# Nanobody mutations at the surface of a YfcL family protein

The starting design was a 123-residue nanobody (VHH) that lay across helices and a connecting loop of its target, a YfcL family protein from Gammaproteobacteria.

Target sequence: MIKNLHTIADVYQHLDNLFDQDIDSDTLFASGYLRGLFSSAVSQFADEKQEISTAMIQEVSDKLTKAKTELSPQDNAIVQNFWLALQHGMLN

Starting nanobody: EVQLVESGGGLVQPGGSLRLSCAASGFTLKLEMISWVRQAPGKGLEWIGVILFFDVTYYNPSLKSLVTISRDNSKNTLYLQMNSLRAEDTATYYCARIERGILVLYGDGMDIWGQGTTVTVSS

Backbone model:
Amino acid sequence: MIKNLHTIADVYQHLDNLFDQDIDSDTLFASGYLRGLFSSAVSQFADEKQEISTAMIQEVSDKLTKAKTELSPQDNAIVQNFWLALQHGMLN
Amino acid sequence: EVQLVESGGGLVQPGGSLRLSCAASGFTLKLEMISWVRQAPGKGLEWIGVILFFDVTYYNPSLKSLVTISRDNSKNTLYLQMNSLRAEDTATYYCARIERGILVLYGDGMDIWGQGTTVTVSS
């Protein structure tokens, strides 16, 4: 269960730590994809200690909605499910 | 027909640099996860690193300071830049696509492999 993603740095560390574990390749794909979208959404903040806000979450969700045309329906579902799990960790 | 073809290998002096290429055909590299792997003569496979969507990269910690993986999506080509080469870097270098829908551990889980390009580091 994903927990305690309070800052930008927490999110990056969580995503990078997934690579150090046994991971299915679909989850690896989603982690890389979300890392890219998240980085774009928070690019205006120089300090990774910045706390996650609902505005940041909404920006990522908006980018994901716009990106649906470049991914297959299966890949969209995989990425969306991963994003929902991350959001759970950000809100706890 | 899906293929990966490595090139750019050859003889290089110790301390030198070399850039290897991996050309993909039959699929779009942008959407794929591709690893570089090497095999020294008489040794097992050693994973070098992987590139993911948006050029997110992860490296073998022991090689991280020596290598950089990059991609040019307009040419459907992946690169491995190697610097400060040593005799122990002599190997055949492969690029390989990570198979989707399976469990992945370092260096495992590739479904498409290139034939490799050989790098020899020797004075």

With each chain numbered sequentially, CDR3 ran along target residues Asp22 to Asp26, CDR2 covered the helix from Leu28 to Leu37, and the binder's Trp47, Val50 and Tyr58 gathered around target Phe19. All structures and binding changes here were computed, not measured. Each candidate was made from the template, the best design at that point, and compared with it.

## G101A

The binder's Gly101, whose backbone hydrogen-bonded to target Ser25 and Asp26, became alanine. In models of the complex, the candidate bound far less favorably than the template. No reliable pose emerged, suggesting that this turn needs glycine's small size or flexibility.

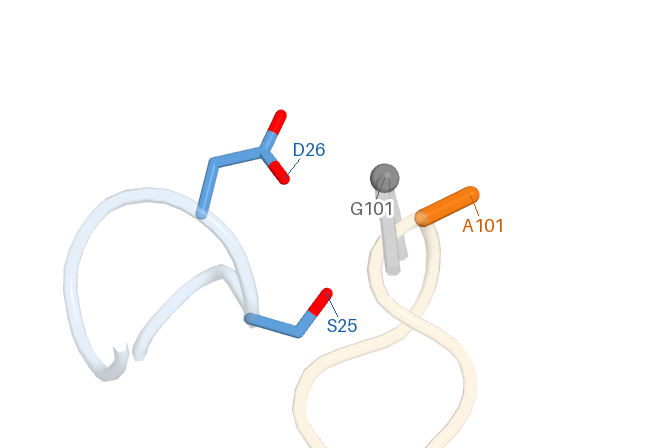
G101A overlaid on the template's pose, with the old residue gray, the new one orange, and target Ser25 and Asp26 blue. Throughout, dashed lines are the polar contacts of just the one model drawn; some don't hold up in repeat predictions, and the text doesn't count them.

## Y58R

Arginine replaced Tyr58, which hydrogen-bonded to target Asp16 and lay against Phe19. Predicted affinity declined, and the pose was uncertain. Although arginine could pair with aspartate, it probably substituted poorly for the aromatic ring.

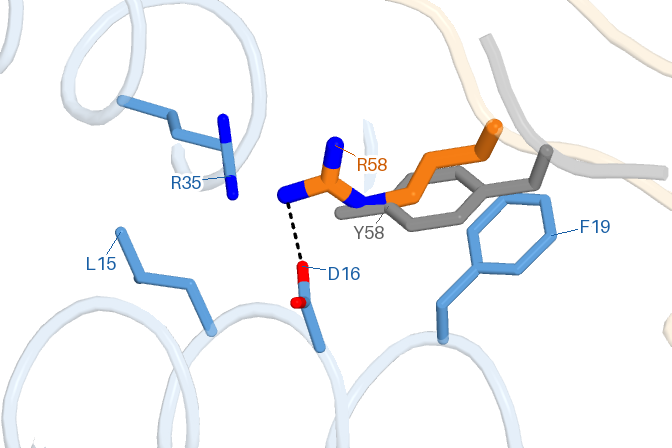
Y58R beside target Asp16 and Phe19.

## I98P and V104G

The binder's Ile98 grazed target Ser25 and Leu28, while Val104 touched Ser25 and shared a backbone hydrogen bond with Ile23. Changing them to proline and glycine was predicted to be strongly destabilizing for binding. No dependable pose remained; both mutations alter backbone freedom and may have reshaped CDR3.

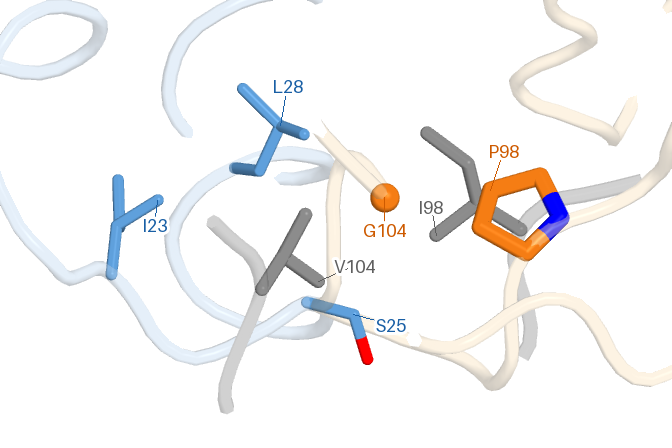
I98P and V104G overlaid on the template's pose near target Ile23, Ser25 and Leu28.

## F53L, I102L, L103F and Y106F

The original residues met target Tyr33, Ser25, the Asp22–Ile23 stretch and Phe19, respectively. In a word, the prediction was worse. The candidate could not be placed reliably, so contacts offered no explanation.

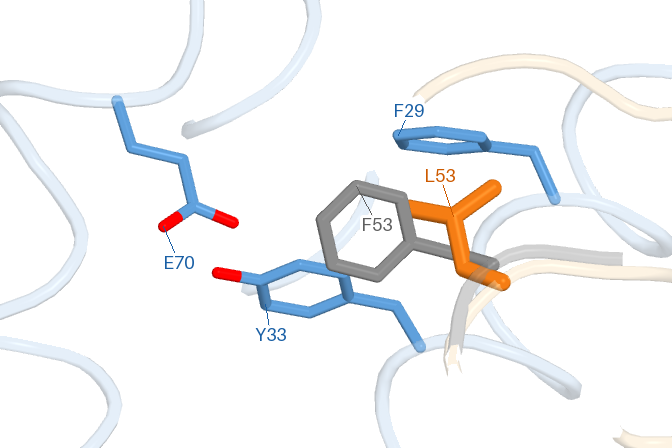
F53L near target Phe29, Tyr33 and Glu70.

## V50L, R100Y, G101Y and L103F

The binder's Arg100 formed salt bridges with target Asp26 and Asp75, while Val50, Gly101 and Leu103 contacted the target between Phe19 and Asp26. The candidate showed greatly reduced predicted binding. It had no convincing pose, plausibly because of lost charge pairing and a crowded turn.

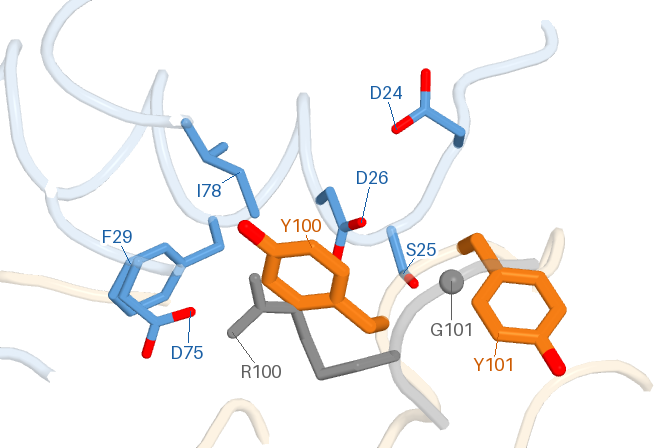
R100Y and G101Y overlaid on the template's pose near target Ser25, Asp26 and Asp75.

## Y58D and G101H

These mutations replaced Tyr58, against target Asp16 and Phe19, and Gly101, against target Ser25 and Asp26. Modelled binding trailed the template's by a wide margin, with no trustworthy pose. Repulsion from target Asp16 and bulk in the turn may both have contributed.

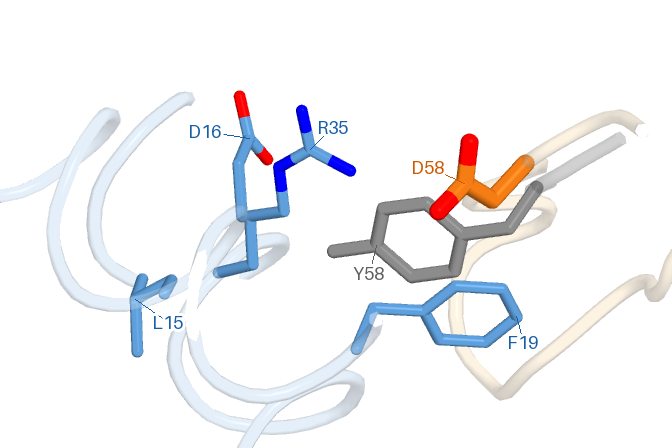
Y58D beside target Asp16 and Phe19.

## F53L and R100E

Leucine replaced Phe53 on target Tyr33, and glutamate replaced the salt-bridging Arg100. The modelled candidate bound less favorably than the template. Its placement was unresolved, but a negative charge would likely suit target Asp26 and Asp75 poorly.

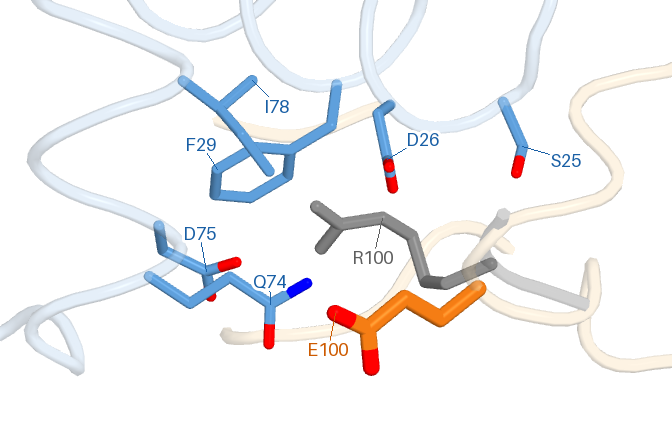
R100E overlaid on the template's pose near target Asp26, Phe29 and Asp75.

## F53Q and I102G

The binder's Phe53 rested on target Tyr33, and Ile102 held target Ser25 through its backbone. In silico, affinity improved, and this candidate became the template. Gln53 reached both target Phe29 and Tyr33, while Gly102 kept the backbone bonds. Binder Leu103 and Val104 gained contacts with target Asp24 and Leu28, perhaps because CDR3 settled differently, though neither mutation was tested alone.

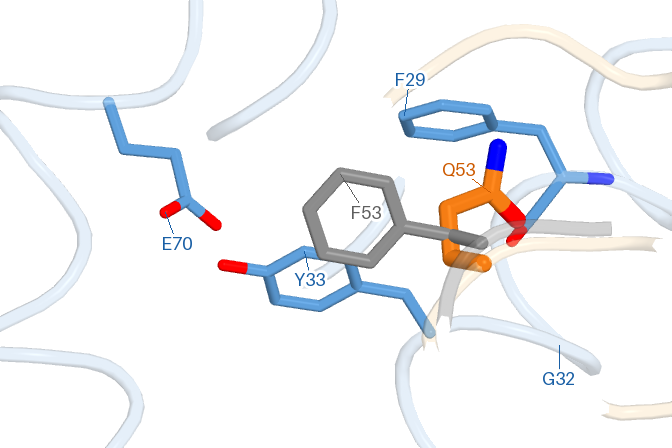
F53Q beside target Phe29 and Tyr33.

## E99T and R100T

Threonines replaced Glu99, whose backbone bonded to target Ser25, and Arg100, which met target Asp26, Phe29 and Asp75. The computed verdict was strongly destabilizing. No clear pose formed, possibly because short, neutral threonine cannot reproduce arginine's salt bridges.

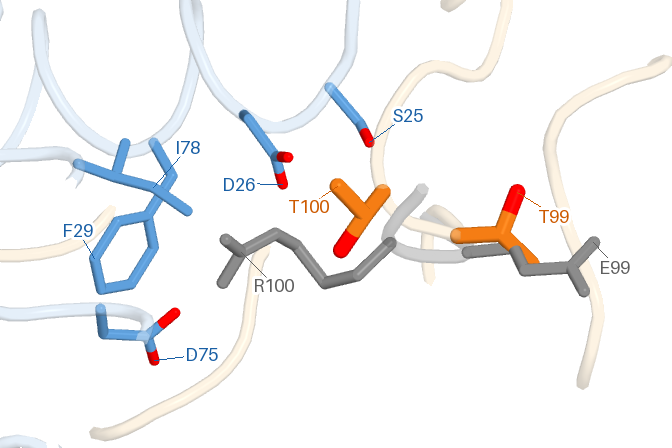
E99T and R100T overlaid on the template's pose near target Ser25, Asp26 and Asp75.

## Q53L and V56Q

The binder's Gln53 lay on target Phe29 and Tyr33, and Val56 on target Arg35. The pair of mutations came out worse in prediction. Leu53 kept the same partners and Gln56 added a hydrogen bond to Arg35, so the contacts did not explain the decline.

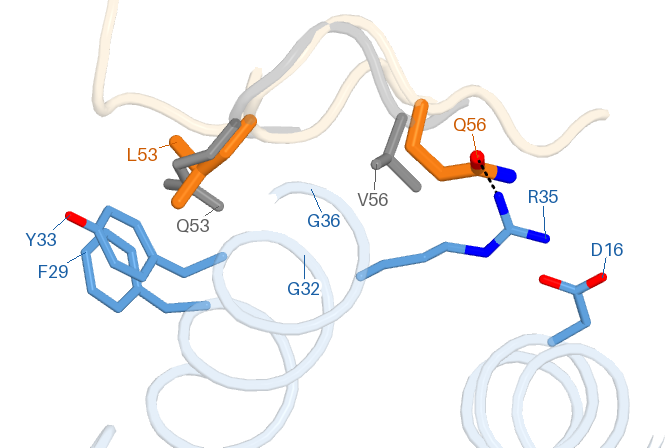
Q53L and V56Q near target Phe29, Tyr33 and Arg35.

## V104A and Y106H

The binder's Val104 contacted target Ile23, Ser25 and Leu28, while Tyr106 by now had no consistent partner. The candidate showed improved predicted binding, and both mutations were kept. Ala104 preserved valine's contacts, His106 brushed target Asp22, and binder Leu105 reached target Phe19. Smaller side chains may have let the loop sit more comfortably.

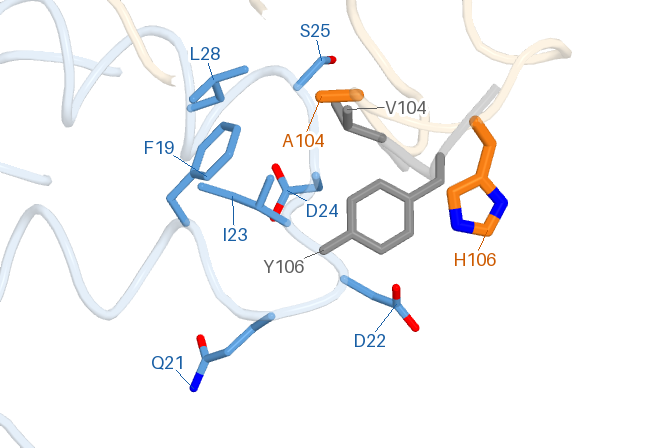
V104A and Y106H near target Phe19, Asp22, Ile23 and Leu28.

## V56T

Val56, against target Arg35, became the similarly shaped but polar threonine. Computed binding surpassed the template's, and the mutation was carried forward. Thr56 still touched Arg35. The benefit may have been indirect: binder Lys30 gained a salt bridge with target Glu70, Leu52 met target Gly32, and Gln53 hydrogen-bonded to the backbone of target Phe29.

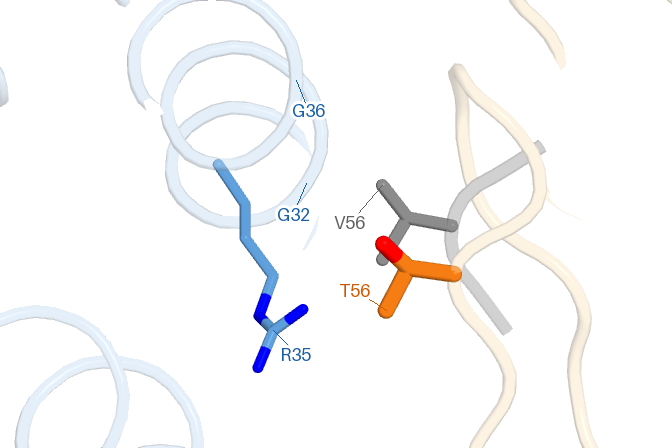
V56T beside target Gly32, Arg35 and Gly36.

## Q53A, T56V, H106Y and G107F

In the template, Gln53 met target Phe29, Gly32 and Tyr33, Thr56 touched target Arg35, His106 hydrogen-bonded to target Gln21 and Asp22, and Gly107 had no regular partner. In the modelled complex, the candidate bound more favorably and became the template.

Ala53 only skimmed the helix, the restored Val56 and Tyr106 held target Arg35 and Asp22, and Phe107 made no lasting contact. Binder Tyr58 gained target Leu28, and Leu103 shifted from target Asp22 to Asp24. No single mutation could be credited.

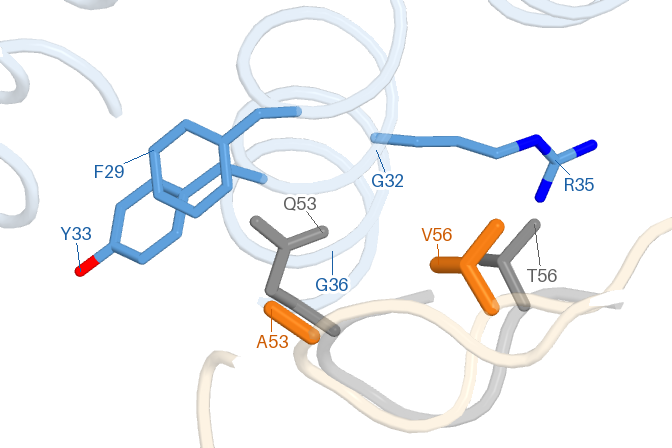
Q53A and T56V near target Gly32, Tyr33 and Arg35.

## I98H

Histidine replaced Ile98, which lightly touched target Ser25 and Leu28. Affinity declined in silico. His98 made no stable contact, binder Tyr58 lost target Leu28, and Tyr106 lost its bond to target Asp22. Isoleucine may therefore help support the loop's shape.

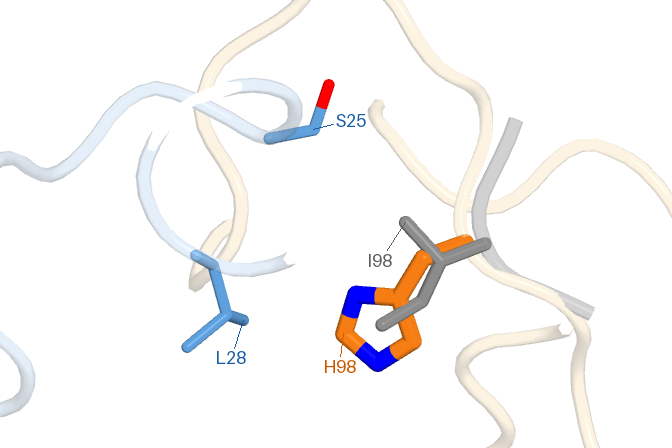
I98H near target Ser25 and Leu28.

## M33T and R100F

The binder's Met33 sat on target Ser25, Leu28 and Phe29, and Arg100 bridged target Asp26 and Asp75. The mutations were predicted to destabilize binding severely. The nanobody moved, putting Thr33 on target Leu84 and Phe100 among target Leu64, Lys68 and Val79, presumably because its original anchors were gone.

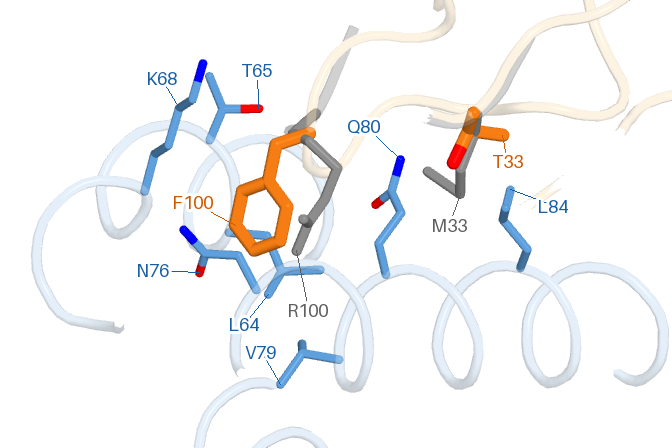
M33T and R100F near target Leu64, Lys68 and Leu84, with the template overlaid on the candidate's pose.

## A53Y and R100T

Tyrosine replaced Ala53, at the edge of target Gly32 and Tyr33, and threonine replaced the salt-bridging Arg100. In short, the prediction was much worse. In a different pose, Tyr53 met target Ala77, Gln80 and Asn81, and Thr100 met target Thr65. This again suggested that arginine helps locate the nanobody.

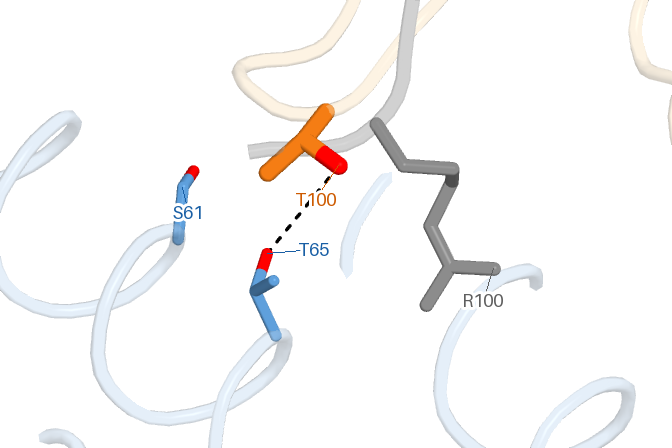
R100T near target Ser61 and Thr65, with the template overlaid on the candidate's pose.

## F54M and A104Q

The binder's Phe54 covered target Tyr33, Gly36 and Leu37, while Ala104 contacted target Ile23, Ser25 and Leu28. The candidate showed essentially unchanged predicted binding and was not adopted. Met54 covered the same patch, whereas Gln104 disengaged. New contacts, including binder Leu105 with target Ser25, may have compensated.

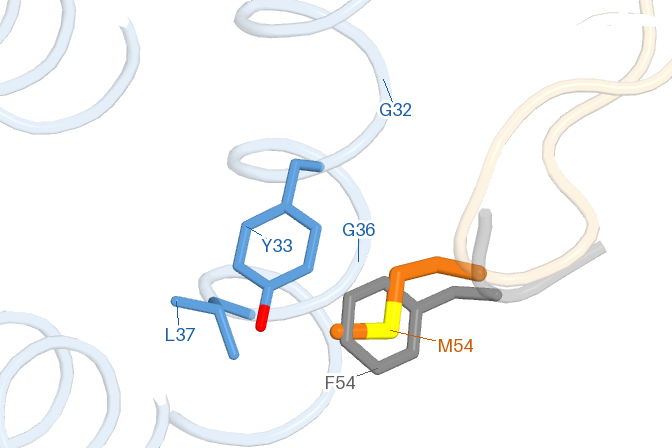
F54M beside target Tyr33, Gly36 and Leu37.

## I34M, L52T, D55G and A104P

The binder's Ile34 and Asp55 had no persistent target contacts, Leu52 touched target Leu28, and Ala104 paired backbones with target Ile23. Predicted binding fell far behind the template's, leaving no credible pose. Proline lacks an amide hydrogen and may have broken that pairing, although the other mutations could also have mattered.

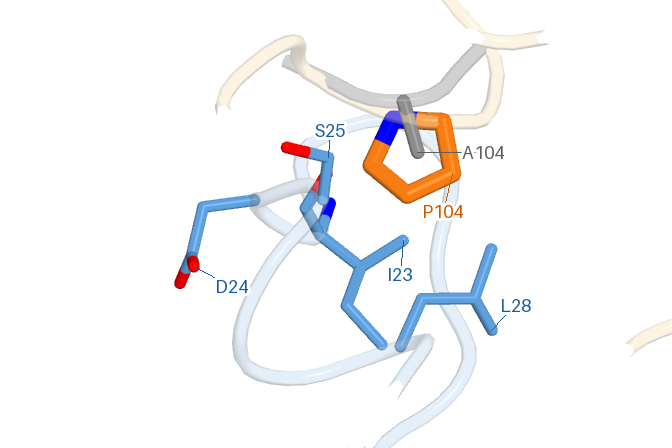
A104P overlaid on the template's pose near target Ile23, Ser25 and Leu28.

## A53M and L103N

The binder's Ala53 grazed target Gly32 and Tyr33, and Leu103 rested on target Asp24. The modelled candidate bound less favorably than the template. Met53 touched target Tyr33, which binder Leu31 lost, and Asn103 hydrogen-bonded to the target backbone at Asp22 and Ile23. Those bonds may not have repaid the cost of shedding water.

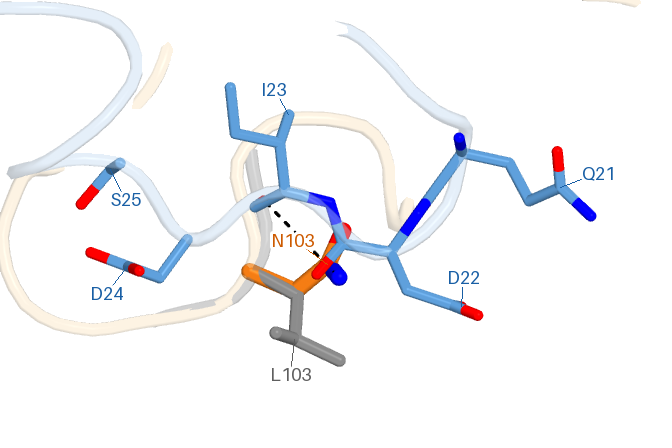
L103N beside target Asp22, Ile23 and Asp24.

## The final design and what the target favored

The best design came from the Q53A, T56V, H106Y and G107F candidate. Relative to the start it carried F53A, I102G, V104A and G107F, and it was predicted to bind far better, with a confidently modelled interface.

Final nanobody: EVQLVESGGGLVQPGGSLRLSCAASGFTLKLEMISWVRQAPGKGLEWIGVILAFDVTYYNPSLKSLVTISRDNSKNTLYLQMNSLRAEDTATYYCARIERGGLALYFDGMDIWGQGTTVTVSS

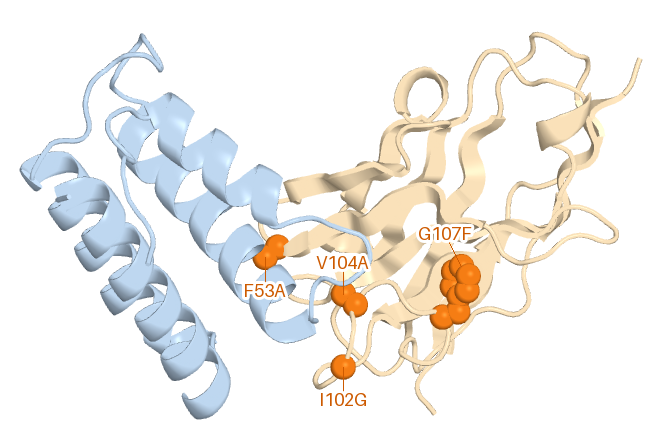
The final complex, with the target pale blue, the binder pale orange and side chains that differ from the start as orange spheres.

The predictions favored a CDR3 with arginine at 100, facing target Asp26 and Asp75, followed by small residues, Gly101, Gly102 and Ala104, whose backbones bonded to target Ser25 and Ile23. Nonpolar side chains carried much of the rest: binder Met33 on target Leu28 and Phe29, binder Trp47, Val50, Tyr58 and Leu105 around target Phe19, and binder Phe54, or possibly methionine, over target Tyr33 to Leu37. Binder Tyr58 and Lys30 added polar links to target Asp16 and Glu70. Alanine or glutamine at binder position 53 and valine or threonine at 56 appeared in favored designs.

The predictions argued against enlarging Gly101, putting a charge at 58 or placing histidine at 98. Every candidate that replaced Arg100 or put proline into CDR3 also fared worse, though always alongside other mutations. Extra hydrogen bonds alone did not ensure better predicted binding.